# Binding a bacterial dihydrofolate reductase with a 64-residue minibinder: what each replacement does

The target is dihydrofolate reductase from Bacteria, the enzyme that reduces dihydrofolate to tetrahydrofolate. The sequence shown may be only one domain of it.

Target sequence: MRKIILNLALSLDGYIEGPNGEYDWCFTDQDYGMTEFLGNTDAIFLGRKSYEMLMSASPEVFSAIKMYVFSNTLKNVGDNAEIITEADFKTRIEEIRHQPGANIWLFGGAELVSAFLVNNMINELLISVHPVILGGGKPLFINIKERIDLTLISSEQFSSGLVQLKYTLKPKFDMSMLDNM

Starting design: KVFEKIEKFGSKSFKELAELLKKNGNEIALAVVEKVLENSKKYSSNQLALIFYALIKYVKKEEK

In silico complex, binder last:
């Protein structure tokens, strides 16, 4: 079964974008494990805004990457891309992750991440915590109604001050299920 | 000078892209790289990484 991995940059205070959509705080001076990560990835899960940003760079180039675009409003996507609506969310994700293939990058944004967390669809978090306090912006975790416990797989410190954290998600355990046995 | 700009990034993927473009010369890929680097402030580091990964895949696909 393919792993769905959330991989993204985070400020120390929990933002993925600055208050005006800034990304200038994100480091590009080292690889930070991205080459290995991409070498084990063959598909991307992303929202409409992220898709449109990538298409502004080049539609032709992205024909080489399998992309699954989550949107109820987007009508057309390029070659090698597929639209997944809210109605098809659970069914299509289950089909995809049971196909042969490498891992899937859950690219973002925050609303898509929330939907995946609520439905227990994320296997791993790979979070690059940057040594910056933004003081505002777009938070990574929104609309999380119940605590989600994590298991640390690894942490890696870089000379830049970036700390990369790798977690798995703990299954939710309901003690009442034991009482009903 | 586009190759010097690519090589300023620390990613091994970016260096691989530079070598592929020097070797094979792909007009679409070169134009995309120039456009993206001219506007690099618009992209997060992950967006840049994904764009360059897609460029590598595209250049390799077109190679044969």

The binder is a small helical protein, and its third helix does most of the work. That helix lies over a largely nonpolar surface of the target, where the binder's Leu50 meets Ile44, Leu54, Trp105 and Phe107. Further along, Tyr53 rests on Leu38 and Ile65, with side-chain hydrogen bonds to the backbone of Leu38 and Thr41. Leu55 and Tyr58 reach Val61. Near the start of this helix, the side chain of Asn46 hydrogen-bonds to the backbone of Asn7.

A second contact area comes from the loop and first helix around Phe9 to Ser13, which meet the target's Thr28, Asp31 and Thr35. Helix 2 adds Val32, against Ser58 and Val61.

Everything here, structures and outcomes alike, is computed; nothing has been measured in a laboratory. Each variant is compared with the best design so far.

## 1. Serine for Lys1, glutamine for Asn46, isoleucine for Leu55

This variant puts serine in place of Lys1 in the N-terminal loop, and glutamine in place of Asn46 and isoleucine in place of Leu55, both in helix 3. Predicted affinity stays about the same, so the starting design remains the best so far.

Position 1 has no steady contact either way. Gln46 gives up the hydrogen bond to Asn7 but makes one to the backbone of Ala9, and it also reaches Leu8 and Met34 while keeping Trp105. Ile55 still sits against Val61. Glutamine's longer side chain probably swaps one set of contacts for another of similar value.

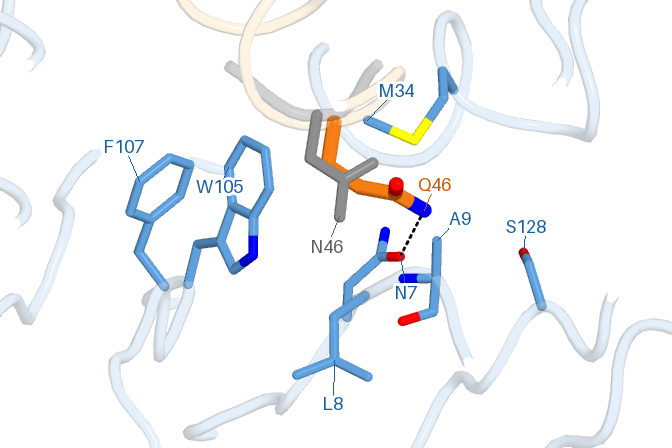
Glutamine in place of Asn46 on the binder, with the old side chain gray, the new one orange, and the target's Asn7, Leu8, Ala9, Met34, Trp105, Phe107 and Ser128 blue. Dashes in these pictures mark polar contacts in a single prediction; the text goes by what most predictions agree on, which may be fewer bonds.

## 2. Glutamine for Asn46, alanine for Gln47

Here glutamine again replaces Asn46, this time with alanine in place of its helix 3 neighbor Gln47. The variant is predicted to bind about as tightly as the starting design, which stays the best so far.

Gln46 again trades the Asn7 hydrogen bond for one to the backbone of Ala9. Ala47 keeps Met53 but loses Phe107, as expected from a shorter side chain. Tyr53 also loses its hydrogen bond to Thr41. Gains at 46 may offset losses at 47, but the pair cannot be separated.

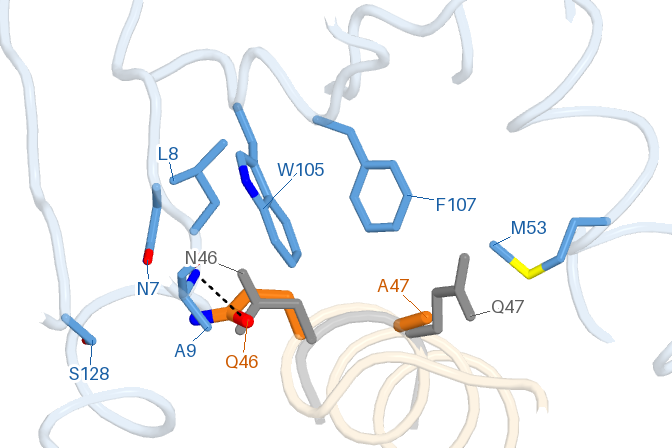
Glutamine in place of Asn46 and alanine in place of Gln47, with the target's Asn7, Leu8, Ala9, Met53, Trp105, Phe107 and Ser128.

## 3. Glutamine for Lys57

Glutamine in place of Lys57, late in helix 3, is the only change. Predicted affinity is essentially unchanged, and the starting design is kept.

Both side chains lie against the target's Ile65. Since removing the positive charge changes little, the charge itself is probably not important at this position.

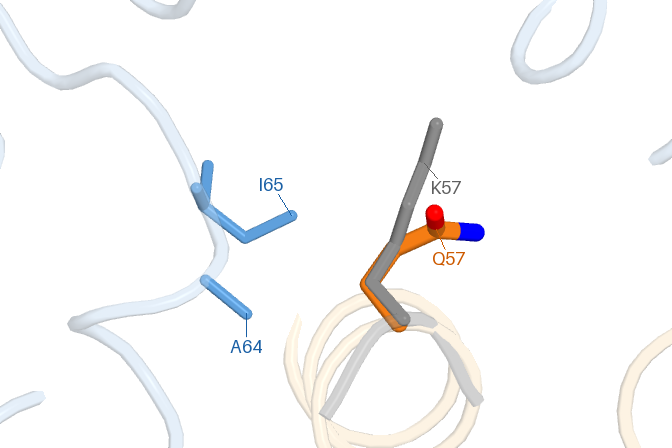
Glutamine in place of Lys57, with the target's Ala64 and Ile65.

## 4. Glycine for Lys8, serine for Gly10, glutamine for Asn46

This variant has glycine in place of Lys8 and serine in place of Gly10, on either side of Phe9 in the loop, plus glutamine in place of Asn46. It is predicted to bind more tightly, and all three replacements carry forward in the new best design so far.

Phe9 changes most. Its backbone now hydrogen-bonds to both the backbone and the side chain of Asp31, and its ring moves from Thr28 to Met34. Ser10 touches Gln30 in place of Gly10's backbone hydrogen bond with Thr28, while Ser11 loses its bond to Asp31. Gln46 meets Leu8, Ala9 and Phe107. Glycine's flexibility at position 8 may help the loop settle, but no variant isolates any of the three.

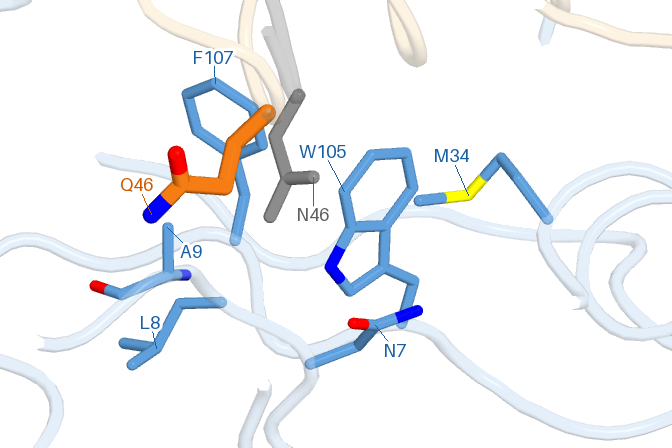
Glutamine in place of Asn46, with the target's Asn7, Leu8, Ala9, Met34, Trp105 and Phe107.

## 5. Leucine for Ile51

Leucine in place of Ile51, in the middle of helix 3, is predicted to diminish binding. The best design so far keeps isoleucine.

Both residues rest on the target's Phe62, and they match in size and polarity. What differs is where the side chain branches, which may matter on a closely packed face. Tyr53 loses Ile44, yet Val32 and Lys35 gain contacts near Ser56 and Ser58, so the contacts alone do not settle the matter.

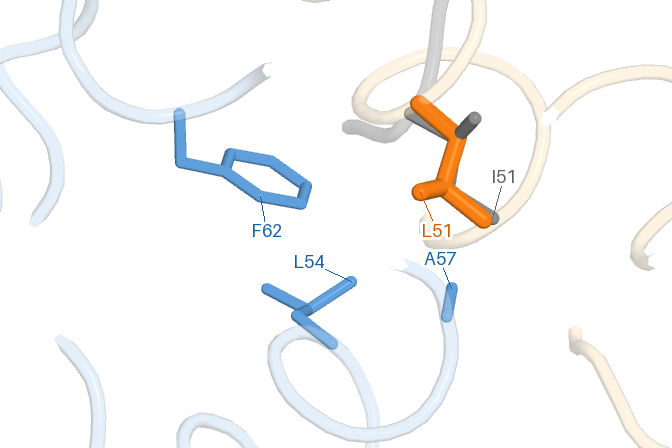
Leucine in place of Ile51, with the target's Leu54, Ala57 and Phe62.

## 6. Valine for Ser45, threonine for Lys57

Valine replaces Ser45 at the start of helix 3, and threonine replaces Lys57 near its end. The variant is predicted to bind about equally well, so neither replacement is kept.

Ser45 only grazes the target's loop from Cys26 to Thr28, whereas Val45 rests firmly on Cys26. Thr57 keeps the contacts of Lys57 with Ala64 and Ile65. Against this, Gln46 loses Ala9. The added nonpolar contact at 45 is probably too small to show, or is offset elsewhere.

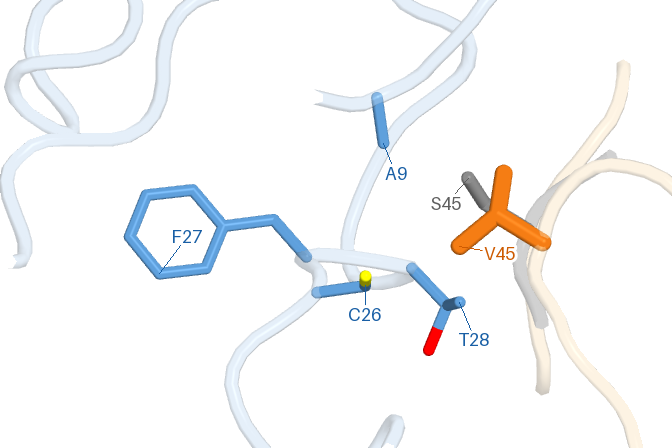
Valine in place of Ser45, with the target's Ala9, Cys26, Phe27 and Thr28.

## 7. Tryptophan for Tyr53

The replacement is tryptophan in place of Tyr53, at the center of the helix 3 contact. Predicted affinity holds level, and tyrosine stays.

Tyr53 touches Leu38, Ile44 and Ile65 and hydrogen-bonds through its side chain to the backbone of Thr41. Trp53 loses that bond but spreads over more of the target, adding Thr41, Asp42 and Trp105. A larger aromatic surface may roughly pay for the lost bond.

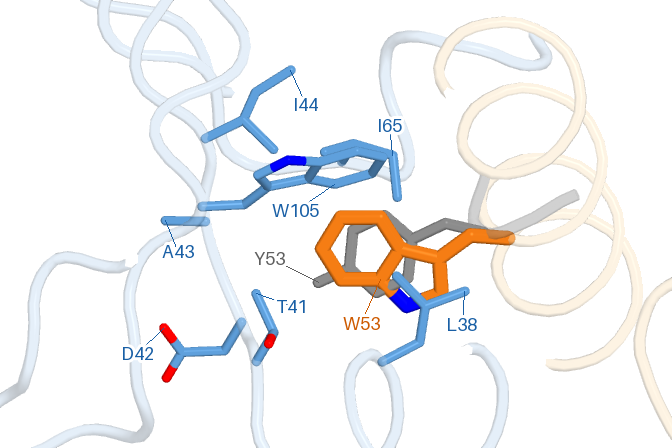
Tryptophan in place of Tyr53, with the target's Leu38, Thr41, Asp42, Ala43, Ile44, Ile65 and Trp105.

## 8. Glutamate for Lys35

Glutamate in place of Lys35, in helix 2, reverses a charge. The computed binding is much the same, and lysine remains.

Lys35 has only a faint contact with the target's Ala57 in the best design so far, and Glu35 has no steady one. A side chain so loosely engaged probably has little influence, whatever its charge.

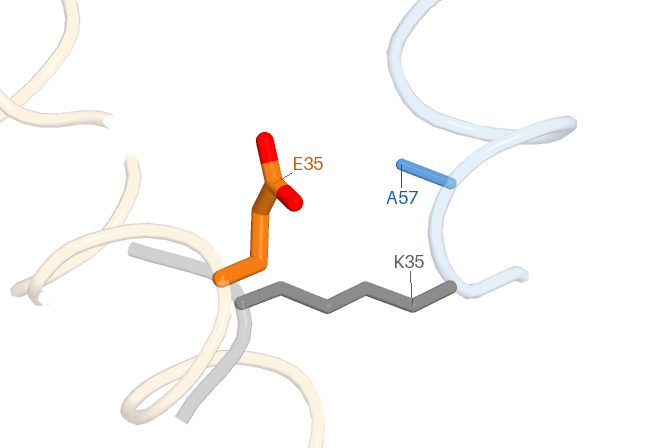
Glutamate in place of Lys35, with the target's Ala57.

## 9. Lysine for Ser44

Lysine in place of Ser44, in the loop before helix 3, is predicted to bind more weakly. Serine is retained.

On paper the new contacts look attractive: Lys44 keeps Tyr23 and forms a salt bridge with the target's Glu17. But Gln46 loses Ala9 and Tyr53 loses Ile44. A charge pair gains less when both partners must give up water, so the bridge may not repay those losses.

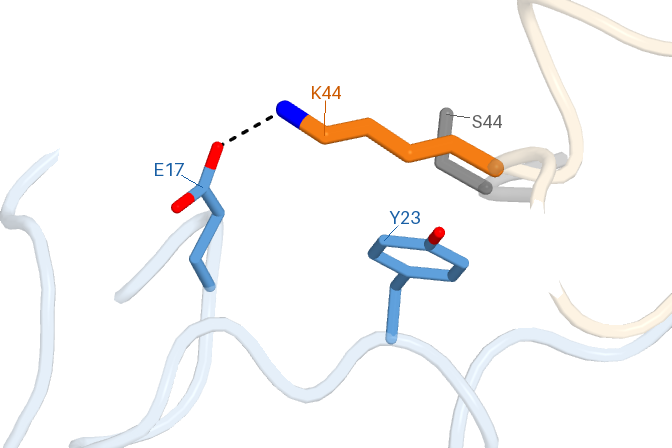
Lysine in place of Ser44, with the target's Glu17 and Tyr23.

## 10. Lysine for Glu16, phenylalanine for Tyr53

This variant combines lysine in place of Glu16, in helix 1, with phenylalanine in place of Tyr53. Predicted affinity increases, and both replacements enter the best design so far.

Position 16 has no steady contact before or after. Phe53 gives up the hydrogen bond to Thr41 and the contact with Ile44, but stays against Leu38, Thr41 and Ile65. Removing a polar hydroxyl from a mostly nonpolar site may help, though the lysine could also contribute.

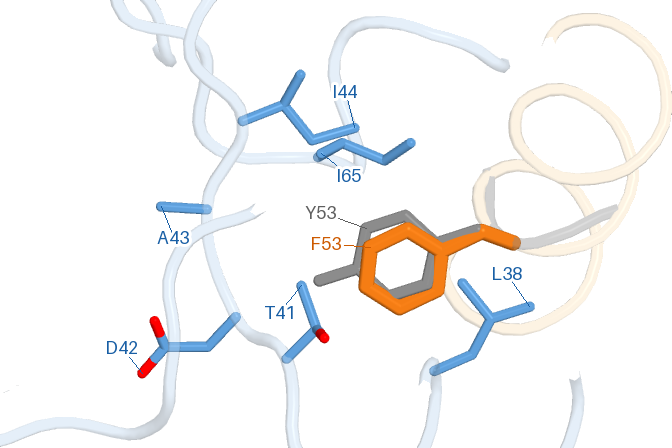
Phenylalanine in place of Tyr53, with the target's Leu38, Thr41, Asp42, Ala43, Ile44 and Ile65.

## 11. Leucine for Ser11

Leucine in place of Ser11, at the start of helix 1, is predicted to boost binding. It joins the best design so far.

Ser11 makes two hydrogen bonds to the backbone of Thr28, one from its own backbone and one from its side chain. Leu11 keeps only the first. Phe9 gains contact with Asp31 but loses a backbone hydrogen bond to Thr35. These contacts do not explain the improvement; they show only that the serine side chain's bond is dispensable in the model.

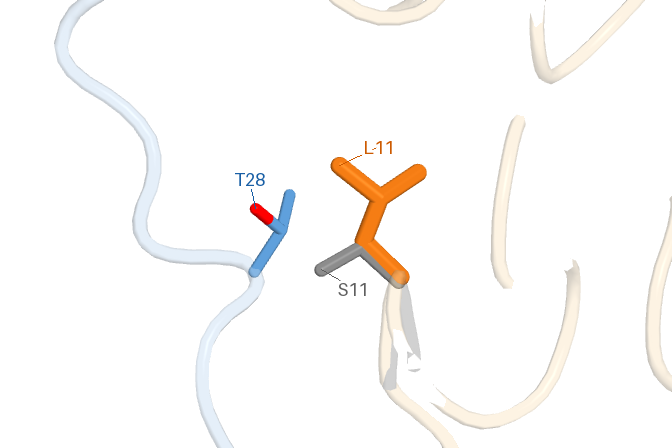
Leucine in place of Ser11, with the target's Thr28.

## 12. Leucine for Ala29

Leucine in place of Ala29, in helix 2, is predicted to bind far more weakly. Alanine stays.

Either residue only brushes the target's Val61, so the larger side chain gains nothing there. Meanwhile Phe9 loses Asp31 and Met34, and Ile28 loses Glu60. Leucine needs more room than alanine, and making that room may disturb the rest of the binder.

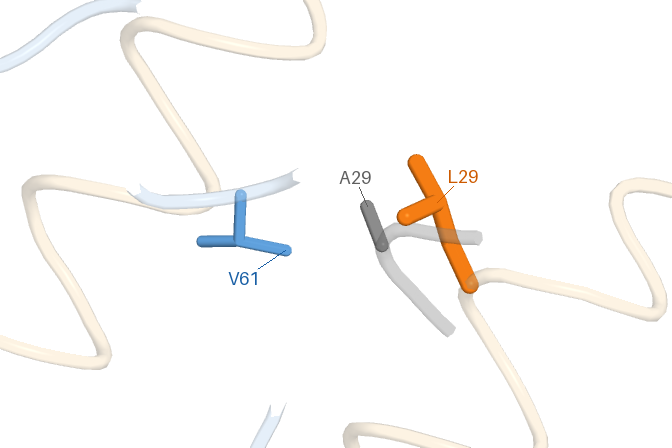
Leucine in place of Ala29, with the target's Val61.

## 13. Isoleucine for Phe3, tyrosine for Phe53

Isoleucine replaces Phe3 in the N-terminal loop, and tyrosine returns in place of Phe53. The pair is predicted to diminish binding, so both phenylalanines remain.

Position 3 has no steady contact with the target. Tyr53 recovers its hydrogen bond to the backbone of Thr41 and its contact with Ile44, yet Phe9 loses Asp31 and Ser45 loses Cys26. The result fits a preference for a less polar ring at 53, but the change at Phe3 may share the blame.

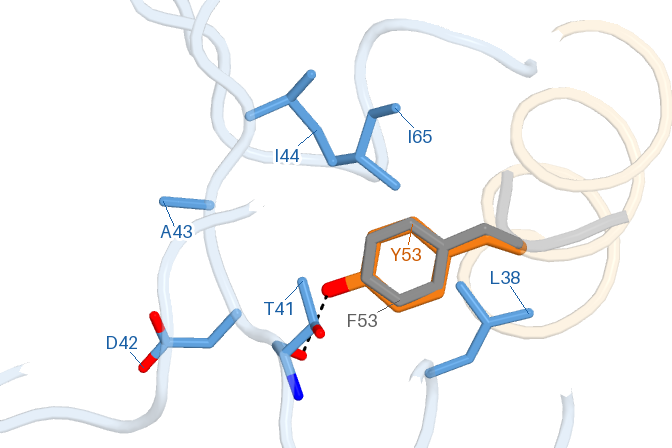
Tyrosine in place of Phe53, with the target's Leu38, Thr41, Asp42, Ala43, Ile44 and Ile65.

## 14. Isoleucine for Leu55

Isoleucine in place of Leu55, in helix 3, now stands alone. Predicted affinity decreases sharply, and leucine is kept.

Both side chains rest on the target's Val61, so the direct contact does not explain the size of the drop. Phe9 loses Asp31 and Met34, and Ser45 loses Cys26. The different branching may shift how the binder sits. In the first variant the same replacement came with two others, on the starting design, and showed no net cost.

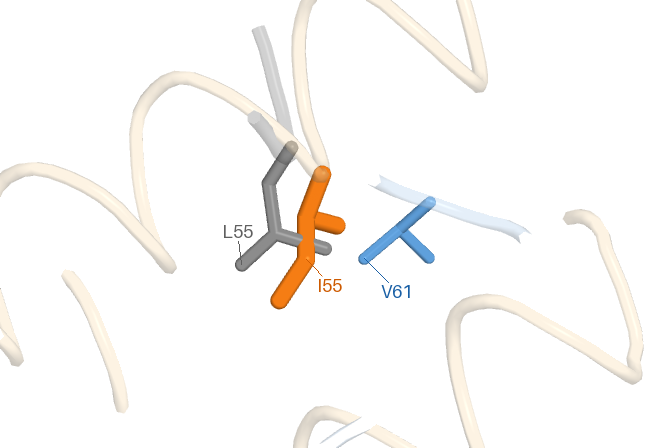
Isoleucine in place of Leu55, with the target's Val61.

## 15. Isoleucine for Phe9, valine for Ser44, methionine for Gln47

Three replacements come together: isoleucine in place of Phe9, valine in place of Ser44 and methionine in place of Gln47. The variant is predicted to bind much more weakly, and none is kept.

Ile9 retains its backbone hydrogen bonds to Asp31 and its contact with Met34, but not the side-chain contact with Asp31. Val44 still meets Tyr23, and Met47 gains Leu54 and a firmer hold on Phe107. The loss of the aromatic ring at 9 may contribute, but the three effects cannot be separated.

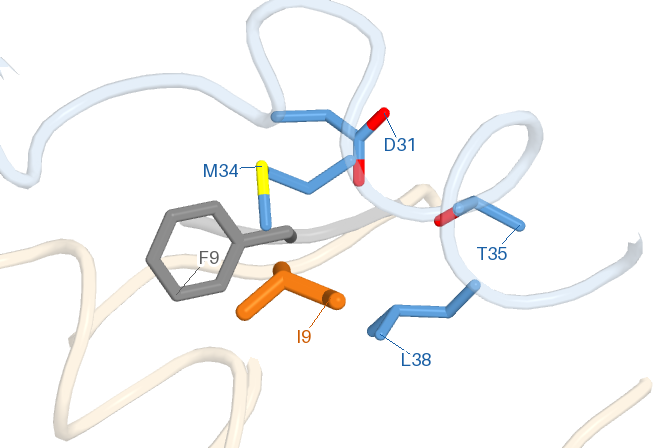
Isoleucine in place of Phe9, with the target's Asp31, Met34, Thr35 and Leu38.

## 16. Tyrosine for Phe9

Tyrosine in place of Phe9 is a single change in the loop before helix 1. It is predicted to bind more weakly, and phenylalanine stays.

Tyr9 keeps every contact of Phe9 and adds a backbone hydrogen bond to Thr35. The contacts therefore do not explain the loss. The added hydroxyl is the only chemical difference, and its polarity may be unwelcome here.

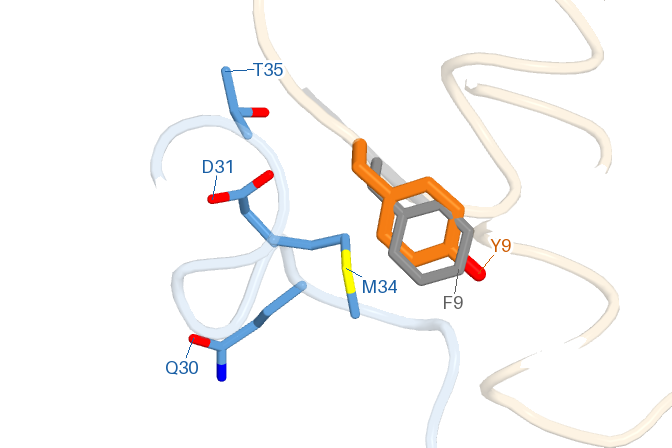
Tyrosine in place of Phe9, with the target's Gln30, Asp31, Met34 and Thr35.

## 17. Tyrosine for Phe9, alanine for Val33

Tyrosine again replaces Phe9, now with alanine in place of Val33 in helix 2. Predicted affinity decreases, and the best design so far is unchanged.

Tyr9 reaches Thr35 and Leu38 but loses its backbone-to-backbone hydrogen bond with Asp31. Position 33 has no steady target contact. The drop is similar to that of tyrosine alone, so the smaller side chain at 33 probably adds little.

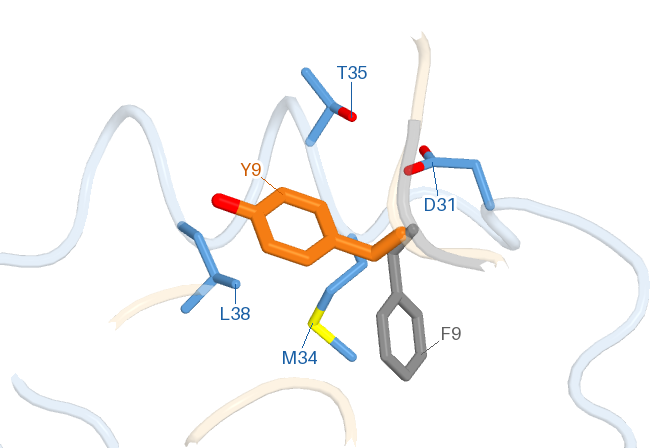
Tyrosine in place of Phe9, with the target's Asp31, Met34, Thr35 and Leu38.

## 18. Tyrosine for Phe9, alanine for Gln47

This variant pairs tyrosine in place of Phe9 with alanine in place of Gln47. It is predicted to diminish binding greatly, and neither replacement is kept.

Tyr9 holds its backbone hydrogen bonds to Asp31 but loses its side-chain contacts with Asp31 and Met34. Ala47 rests on Met53 and no longer reaches Tyr23 or Phe107. Tyrosine alone costs less, which suggests that shortening position 47 adds to the harm.

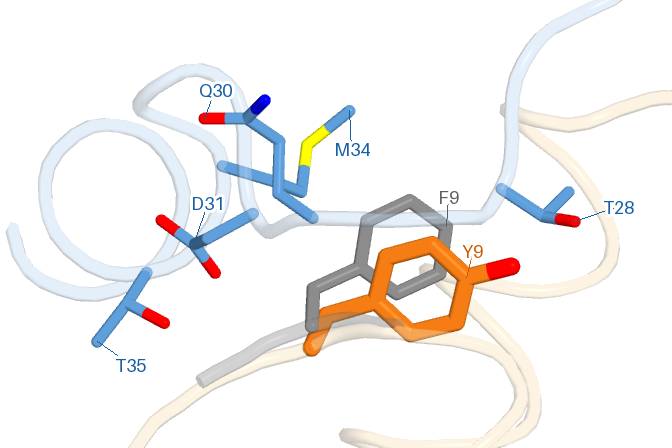
Tyrosine in place of Phe9, with the target's Thr28, Gln30, Asp31, Met34 and Thr35.

## The best design overall

The variant with leucine in place of Ser11 remains the best overall. It also carries Gly8, Ser10, Lys16, Gln46 and Phe53, and is predicted to bind far more tightly than the starting design.

Final design: KVFEKIEGFSLKSFKKLAELLKKNGNEIALAVVEKVLENSKKYSSQQLALIFFALIKYVKKEEK

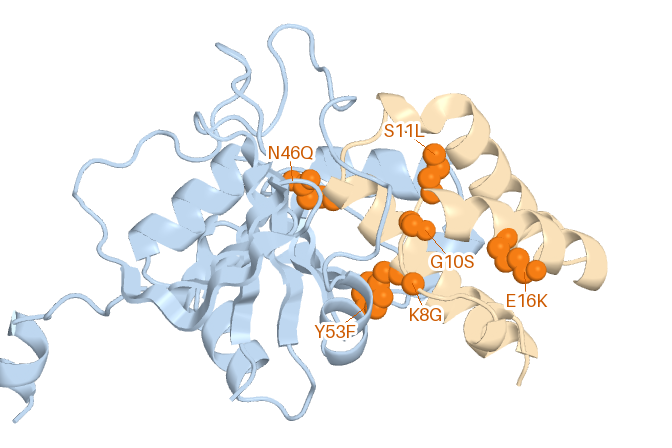
The whole final complex, with the target pale blue, the binder pale orange, and the side chains that differ from the start shown as orange spheres.

## What this target wants from a binder

The predictions favor a nonpolar helix 3 against the target's hydrophobic surface. Leu50 is its anchor, over Ile44, Leu54, Ile65, Trp105 and Phe107, though it is never varied here. Ile51 and Leu55 are best left alone: swapping either for its isomer lowers predicted affinity when done singly. Position 53 wants an aromatic side chain. Phenylalanine looks best, although both comparisons with tyrosine include a second change, and tryptophan merely matches tyrosine.

The loop before helix 1 matters as well. Phenylalanine at 9 is favored over tyrosine, and probably over isoleucine, which was tried only in company. Leucine at 11 is favored over serine. Gly8, Ser10 and Gln46 arrive together, so their shares remain unknown; Gln46 brought no net gain in two other combinations.

Small residues suit positions 29 and 44, where leucine and lysine respectively are costly. Gln47 seems worth keeping, though alanine there was tolerated alongside the first change to Gln46. Positions 35 and 57 are more forgiving and could be used to tune other properties.

The main thing to avoid is counting contacts as if each were a gain. A new salt bridge at 44 and a recovered hydrogen bond at 53 both accompany weaker predicted binding, while leucine at 11 improves it despite losing a hydrogen bond. For this target, the predictions favor well-fitted nonpolar side chains over extra polar ones.